Interviewer: What is the most distinctive residue on the target, a Replication protein A OB domain-containing protein from Bdelloidea?

Designer: A strand tryptophan, whose broad, greasy ring a binder can cover. A second tryptophan sits near it, with an arginine and a tyrosine at the edges. Bear in mind that nothing here comes from the bench: structures and binding outcomes alike are computed.

Interviewer: Here are the sequences. The target: MHSIIDVEGRVLRDFGISTGERNGNIWSRRDIHIDQDGTHLSMTLWNSQARSVDRNMVGLNIKVKNVKVSWYDGARNLITMANSQLSIV
The starting minibinder, 93 residues: MKKDMSKKELKKEFKNILNELNEKYSPADPKFPDKAQDFIEKQLKKLFKKIGVKSKKVLKEVESIFFNAVINQAISDEAEEAFEEMAKIILSD

Backbone model:
């Protein structure tokens, strides 16, 4: 079961946009680390959200609505969904 | 094989495939796009054999729609729209 939350924090790391294609299907992925009041959170951005900020995101304060909490490799990760909304605040 | 598959029955099959995909794989996995694509291709080929649809063009088109919905992390209404389009393509073939 996945929790859906809103998150706001300062971007600490931006791993850059990774792209791929297979059989004509194109995708974009961007991993970032954010600090929310001293808590370090990992977030994966997909497609339009990955491309929504066309520069390195380190130092930006962002708010992301409707982010899914998912488990991977023993840790919680935040994942953007189709209805997620990312804004610079 | 002749199958009287309704749009509703096809969408149920797609939902079952999506549910199994979400149980097996995490979008946080760096390899998620490849794993998701492999799974979708396998499951849709299996479904197409079950319902007697042989068109490779239709299969590729449906795979693309499904993959894009999955990679975008579509939920509720977005997933239903994708399933509706996929079902229409299959039934009009």
């Amino acid at each position: 079961m996945h929790s859906i939350i809103d998150v706001e924090g300062r971007v600490l790391r931006d791993f850059g946009i990774s792209t791929g294609e297979r059989n004509g299907n194109i995708w974009s992925r961007r991993d970032i680390h954010i600090d929310q009041d001293g808590t370090h959170l990992s977030m994966t951005l997909w497609n339009s959200q990955a491309r929504s900020v066309d520069r390195n995101m380190v130092g930006l304060n962002i708010k992301v609505k409707n982010v899914k909490v998912s488990w991977y490799d023993g840790a919680r990760n935040l994942i953007t969904m189709a209805n997620s909304q990312l804004s610079i605040v | 094989m002749k199958k009287d598959m309704s749009k509703k029955e096809l969408k149920k099959e797609f939902k079952n495939i999506l549910n199994e995909l979400n149980e097996k794989y995490s979008p946080a996995d760096p390899k998620f796009p490849d794993k998701a694509q492999d799974f979708i291709e396998k499951q849709l080929k299996k479904l197409f054999k079950k319902i007697g649809v042989k068109s490779k063009k239709v299969l590729k088109e449906v795979e693309s729609i499904f993959f894009n919905a999955v990679i975008n992390q579509a939920i509720s209404d977005e997933a239903e729209e994708a399933f509706e389009e996929m079902a229409k393509i299959i039934l009009s073939d």
Which residues meet that tryptophan?

Designer: It is the target's W46. In the starting model, binder F32, P33, I71 and Q73 pack against it. Binder loop 26–30 runs by the target's R29 and Y72, while acids on helix 2 face its R22.

Interviewer: Start with A28Y+D34E. A28, in the loop, packs on the target's Y72 and N77, and its backbone hydrogen-bonds to R29. D34, on helix 2, makes a backbone hydrogen bond to R22. What is the expected outcome relative to the baseline?

Designer: Likely much impaired, so the baseline stays. Neither new residue settles into a reliable modelled position. Tyrosine is far bulkier than alanine and may not fit at 28, though the pair doesn't separate the two edits.

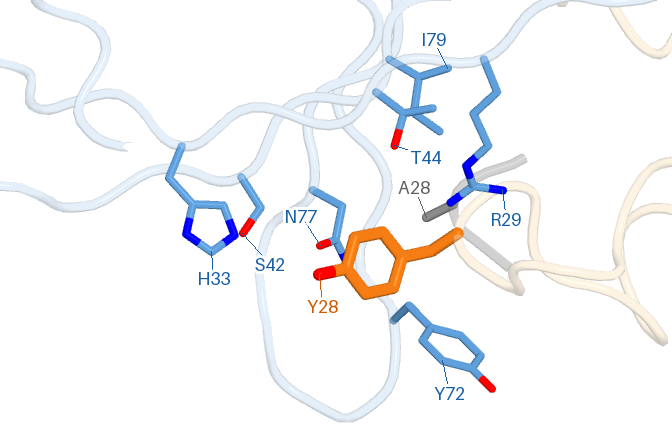
A28Y, old side chain gray and new one orange, beside the target's R29, Y72 and N77 in blue. Here and below, any dashes link polar atoms that lie close in one sampled model; the text counts only contacts that most of the models share.

Interviewer: Next, P30L+E41R. P30 is a loop residue packing on the target's Y72; E41, on helix 2, has a salt bridge with R22 and a hydrogen bond to N23. Is the predicted binding weaker than the baseline's?

Designer: Yes, weaker binding is predicted, and the baseline is kept. L30 leaves Y72 and only grazes the target's R29 and D31. R41 hardly meets N23, and binder I71 loses W27, although Q37 gains a hydrogen bond to R22's backbone. Putting a positive charge near R22 probably doesn't help.

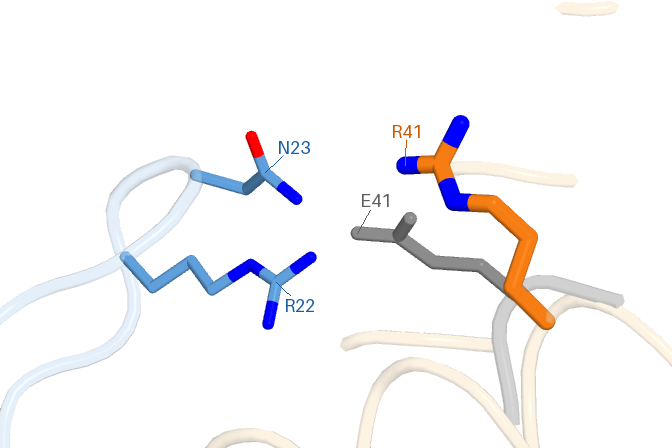
E41R beside the target's R22 and N23.

Interviewer: Then S26M+A28I, both in the loop. S26 hydrogen-bonds to the target's S70 and packs on Y72; A28 has the contacts you know. Is complex formation favoured or disfavoured?

Designer: Strongly disfavoured, by prediction; the baseline stands. M26 keeps Y72 but loses the S70 hydrogen bond, which its side chain cannot make. I28 keeps all of A28's contacts, yet its neighbours D29 and P30 come away from Y72. Added bulk in the loop may be pushing them off.

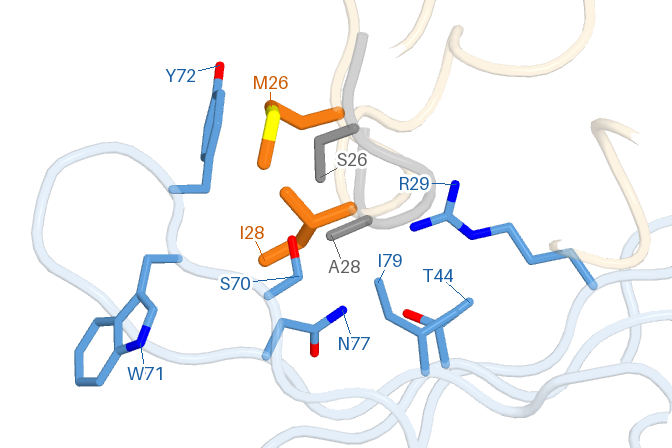
S26M and A28I beside the target's S70, Y72 and N77.

Interviewer: P27T+P30R swaps two loop prolines. P27 packs on the target's I79 and its backbone hydrogen-bonds to R29; P30 packs on Y72. Does that improve complementarity?

Designer: No, binding is predicted to worsen greatly, and the baseline carries on. The model places neither residue with confidence, so contacts can't explain the result. One guess is that polar side chains are poor replacements for prolines resting on I79 and Y72.

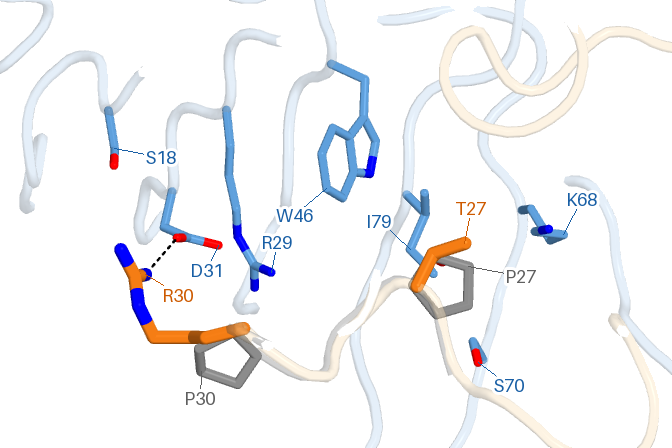
P27T and P30R beside the target's R29, W46 and I79.

Interviewer: Now N22D+P27A. N22, on helix 1, has no steady contact; P27 is the loop proline we just discussed. Does the variant still hold the target as well as before?

Designer: Yes, and better, by prediction: it becomes the baseline. A27 keeps the R29 and I79 contacts and adds packing on W46, while D22 merely brushes H2. D34's backbone bond and E41's salt bridge, both to R22, disappear. A small, nonpolar residue plausibly suits the tryptophan, but the gain belongs to the pair.

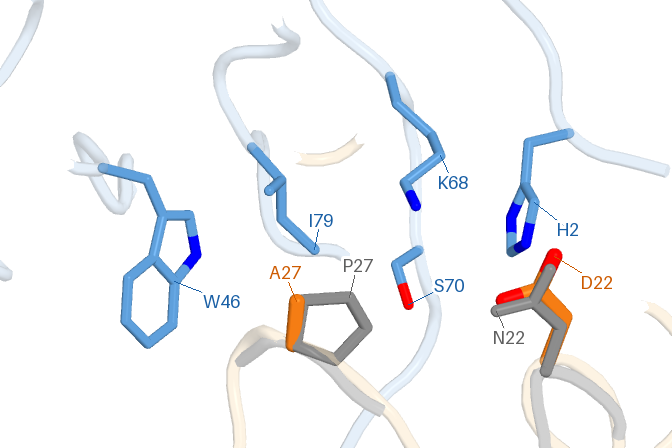
N22D and P27A beside the target's H2, W46 and I79.

Interviewer: F32I+Q73E, then. F32, on helix 2, packs on the target's W46. Q73, in the loop after helix 3, packs on W46, I79, T80 and M81, hydrogen-bonds to K68 and pairs backbone to backbone with A82. What outcome do you expect?

Designer: Likely much impaired relative to the baseline, which is retained. I32 still meets W46. E73 forms a salt bridge with K68 and keeps I79, M81 and A82, but drops W46 and T80; A27 leaves W46 too. The new charge pair apparently doesn't repay the lost packing around the tryptophan.

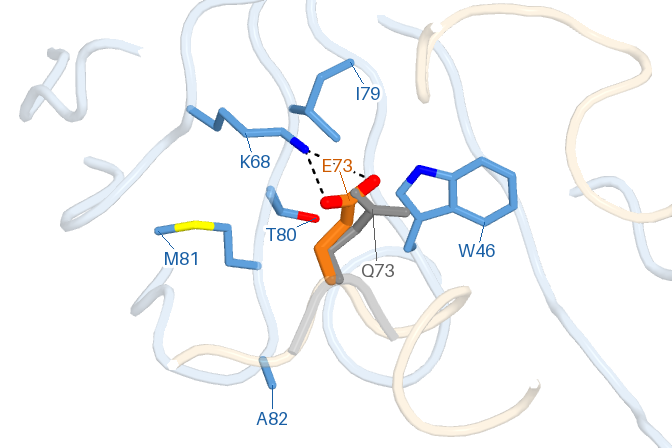
Q73E beside the target's W46, K68 and M81.

Interviewer: A28Q+D29E returns to the loop. A28 is unchanged so far; D29 hydrogen-bonds to the target's Y72, packs on it, and has a backbone bond to R29. Is the variant predicted to bind less well?

Designer: Yes, much weaker binding is predicted, so the baseline remains. Q28 actually gains hydrogen bonds to T44, N77 and L78's backbone, and packs on I79 as well. But E29 loses its hydrogen bond to Y72, A27 its backbone bond to R29, and Q73 its pairing with A82. The longer side chains may be disturbing their surroundings.

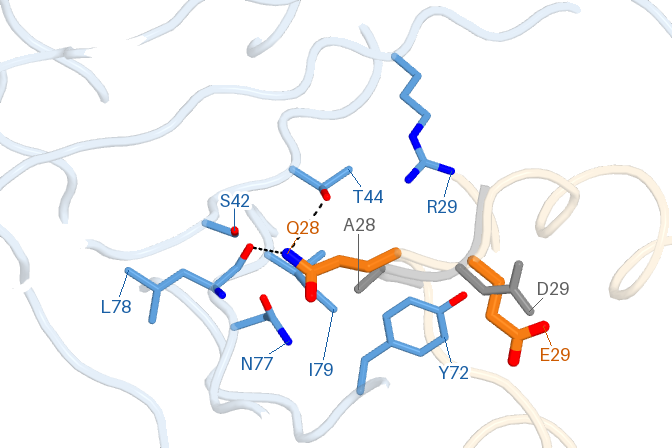
A28Q and D29E beside the target's T44, Y72 and N77.

Interviewer: P33F+I71H touches the centre. P33 on helix 2 and I71 on helix 3 both pack on the target's W27 and W46. Is formation favoured or disfavoured?

Designer: Strongly disfavoured in the prediction; the baseline is unchanged. Neither replacement gets a dependable placement. Histidine is more polar than isoleucine, so it may be a poor match for two tryptophans, but the larger F33 could matter equally.

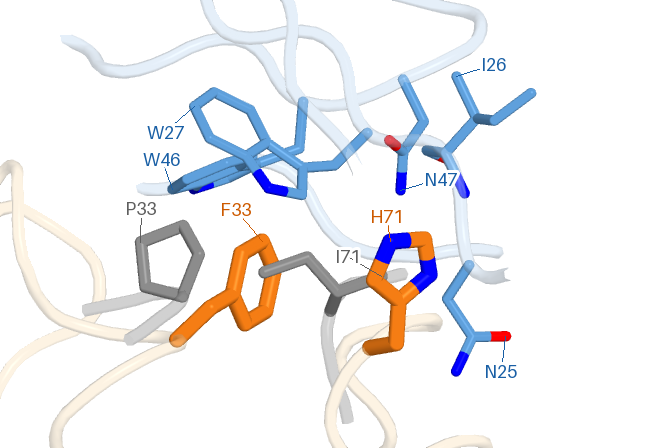
P33F and I71H beside the target's W27 and W46.

Interviewer: A28K+F67M: A28 again, with F67 on helix 3, which packs on the target's N25 and W27. Does complementarity improve?

Designer: No, binding is predicted to worsen greatly, and the baseline holds. K28 gains a salt bridge with D31 and a hydrogen bond to S42, but leaves Y72. M67 keeps N25 and loses W27, and Q73 loses W46, even as E41 regains its R22 salt bridge. The new polar contacts seem not to make up for lost aromatic ones.

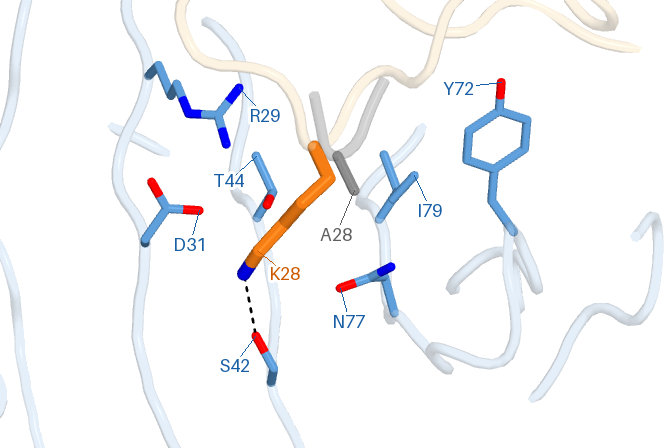
A28K beside the target's D31, S42 and Y72.

Interviewer: D22N+Q73N next. D22 only brushes the target's H2; Q73 has its full set of contacts. Does this variant hold on as well?

Designer: No, it is expected to hold on less well, and the baseline stays. N73 keeps only M81, losing K68, W46, I79, T80 and the A82 pairing. N22 lightly touches K68, and E41 recovers its salt bridge with R22. Asparagine is shorter than glutamine, which may explain its smaller reach.

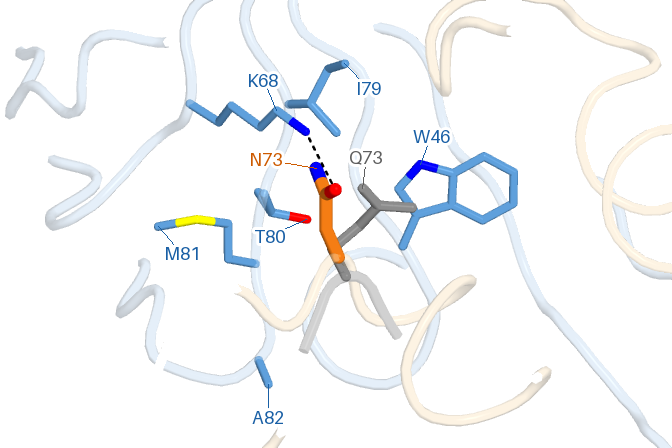
Q73N beside the target's W46, K68 and M81.

Interviewer: Q37F+E84L. Q37, on helix 2, packs on the target's R22; E84, on helix 4, has no steady contact. What is the expected outcome?

Designer: Likely improved, so this is the new baseline. F37 packs on both R22 and N23, while L84 still meets nothing steadily. E41 gives up its hydrogen bond to N23. An aromatic ring can pack well against arginine, a plausible reason, though E84L's share is unknown.

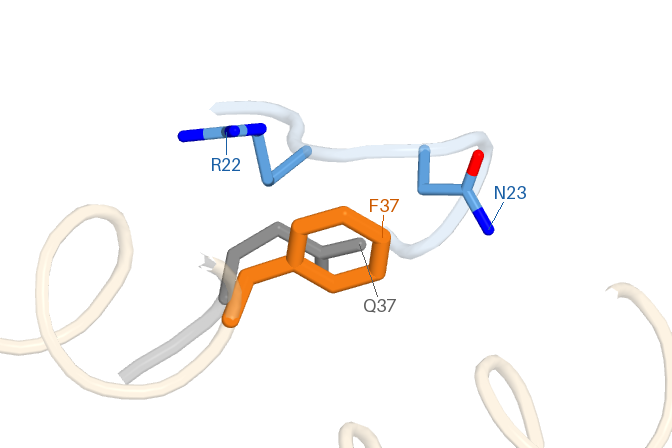
Q37F beside the target's R22 and N23.

Interviewer: A28P+D29S: the same two loop positions, with A28 still on the target's Y72 and N77 and D29 still bonded to Y72. Is a loss of binding predicted?

Designer: Yes, weaker binding is predicted; the baseline persists. P28 keeps its contacts and adds I79. S29 still packs on Y72 but loses the hydrogen bond, perhaps because serine is shorter. S26 also loses S70, and A27 loses W46.

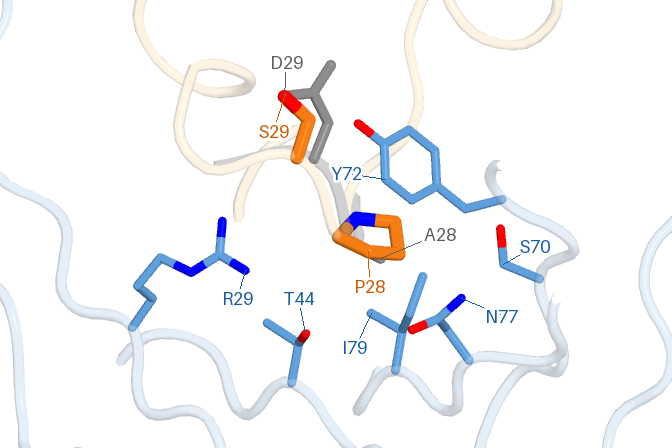
A28P and D29S beside the target's R29, Y72 and I79.

Interviewer: A27T+E63D. A27 now has backbone bonds to the target's R29 and W46 and packs on W46 and I79. E63, on helix 3, lightly touches N23. Favoured or disfavoured?

Designer: Strongly disfavoured, the model says, so the baseline is kept. T27 retains R29 and I79 but loses W46 entirely; F32 and Q73 leave W46 too. D63 has no steady contact, and F67 loses R22. Threonine's extra bulk and polarity may be unwelcome beside the tryptophan.

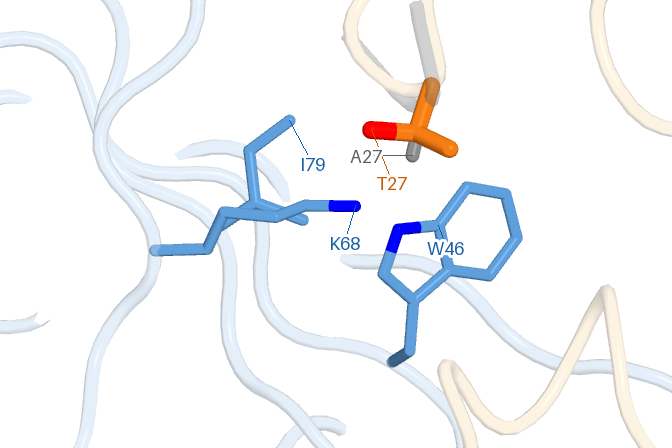
A27T beside the target's W46 and I79.

Interviewer: F37V+I75N. F37 packs on the target's R22 and N23; I75, in the loop after helix 3, packs on M81. Is complementarity improved?

Designer: No, predicted binding worsens, and the baseline stands. V37 keeps R22 but not N23, and N75 trades M81 for a faint touch on N83. A27's backbone bond to W46, F67's packing on R22 and E78's on A82 also go. Valine is smaller and has no ring, so it probably covers less.

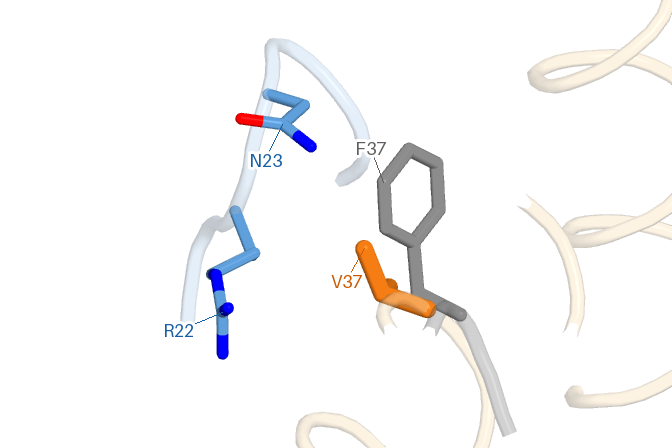
F37V beside the target's R22 and N23.

Interviewer: D34Y+I71Y. D34 now has a salt bridge with the target's R22; I71 packs on W27 and W46. Does the variant hold on as well?

Designer: No, it is predicted to hold on far less well; the baseline remains. Y34 packs on R22 and W27. Y71 keeps W27 and gains a backbone bond to N47, but loses W46. F67 leaves W27, Q73 leaves T80, and A27 loses its backbone bond to W46. Tyrosine's size and polarity may not suit position 71.

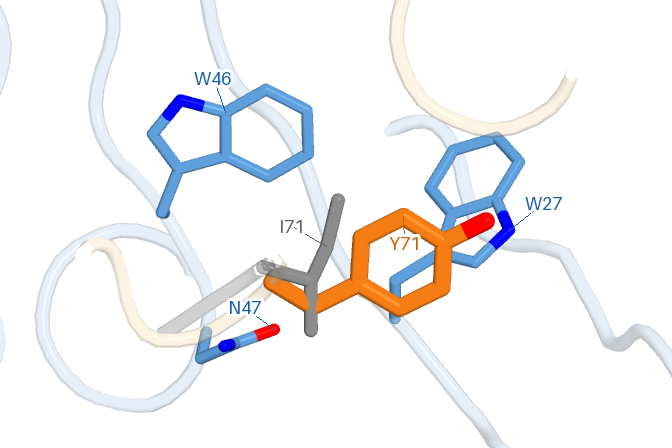
I71Y beside the target's W27, W46 and N47.

Interviewer: D34Y again, now as D34Y+I75V, with I75 still on the target's M81. What outcome is expected?

Designer: Likely comparable to the baseline, which is not replaced. Y34 makes the same contacts with R22 and W27, V75 packs on M81 and N83, and E78 leaves A82. Aromatic packing may offset the lost salt bridge. That casts some suspicion on I71Y in the previous variant, without proving it.

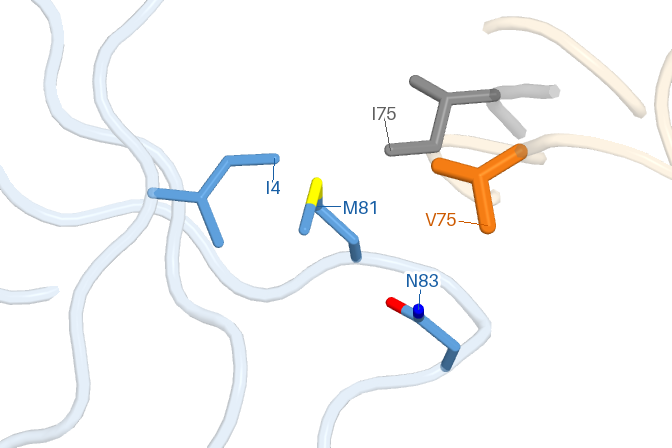
I75V beside the target's M81 and N83.

Interviewer: A27P+I75A puts proline back at 27, where alanine has backbone bonds to the target's R29 and W46 and packs on W46 and I79. I75 packs on M81. Is this variant predicted to bind less well?

Designer: No; better binding is predicted, and this becomes the baseline. P27 keeps everything except the backbone bond to W46. A75 only skims N83, and E78 loses A82. The contacts don't explain the gain; proline's rigidity might steady the loop.

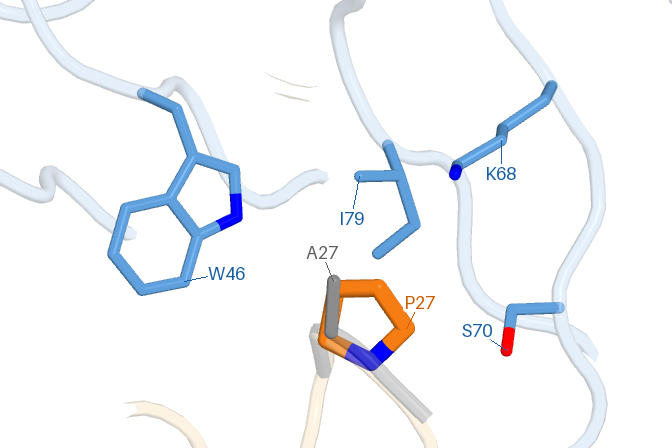
A27P beside the target's W46 and I79.

Interviewer: D29A+E78I. D29 still bonds to and packs on the target's Y72; E78, on helix 4, lightly touches A82 and N83. Favoured or disfavoured?

Designer: Disfavoured, by prediction; the baseline stays. A29 keeps its R29 backbone bond and Y72 packing, but its side chain cannot hydrogen-bond to the tyrosine. I78 only brushes A82, and P27 loses its backbone bond to R29 and its packing on W46.

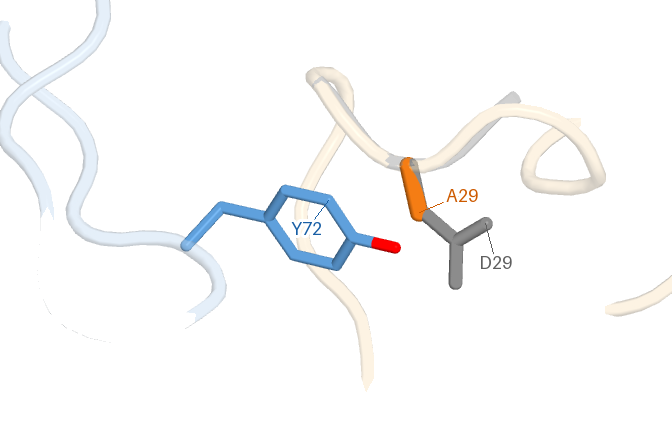
D29A beside the target's Y72.

Interviewer: K60R+S64T, both on helix 3. K60 lightly touches the target's N23; S64 hydrogen-bonds to N25. Does complementarity improve?

Designer: No, predicted binding is essentially unchanged, so the baseline is kept. R60 hydrogen-bonds to N23 and packs on it, while T64 loses the bond to N25. Gain and loss may simply cancel.

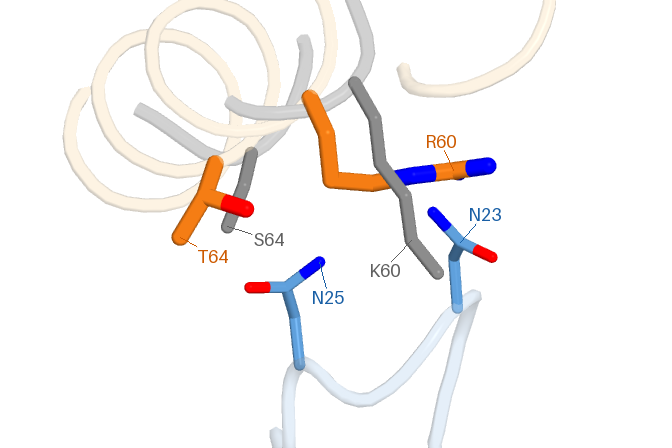
K60R and S64T beside the target's N23 and N25.

Interviewer: So which design comes out best?

Designer: The A27P+I75A variant, predicted to bind far better than the start. It differs there by N22D, Q37F, I75A and E84L, with position 27 back to proline. Its sequence: MKKDMSKKELKKEFKNILNELDEKYSPADPKFPDKAFDFIEKQLKKLFKKIGVKSKKVLKEVESIFFNAVINQAASDEAEEAFLEMAKIILSD

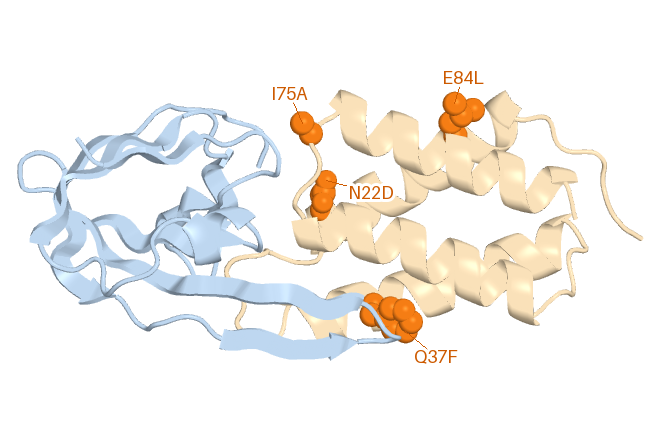
The whole final complex, target pale blue and binder pale orange, with the side chains that differ from the start as orange spheres.

Interviewer: What does this target want from a binder?

Designer: First, nonpolar cover for W27 and W46. The predictions favor isoleucine at 71, over histidine or tyrosine, and keeping F32, P33 and F67, each challenged only once. At 27 they favor small, nonpolar alanine or proline; threonine sits in two badly losing pairs.

Second, a compact loop against R29 and Y72. Alanine at 28 outlasts tyrosine, isoleucine, glutamine, lysine and proline, even where these add contacts. Aspartate at 29 outlasts glutamate, serine and alanine, all of which lose the Y72 hydrogen bond. Proline at 30 and serine at 26 are also worth keeping.

Third, glutamine at 73, which reaches K68 and W46 together; glutamate and asparagine do not. Around R22, phenylalanine at 37 looks helpful, and 34 seems to accept aspartate or tyrosine. Position 75 tolerates small nonpolar residues.

What to avoid is bulk in the loop, polar groups against the tryptophans, and new polar contacts bought by disturbing old ones. Since every variant paired two edits, these remain leanings of the predictions, not isolated effects.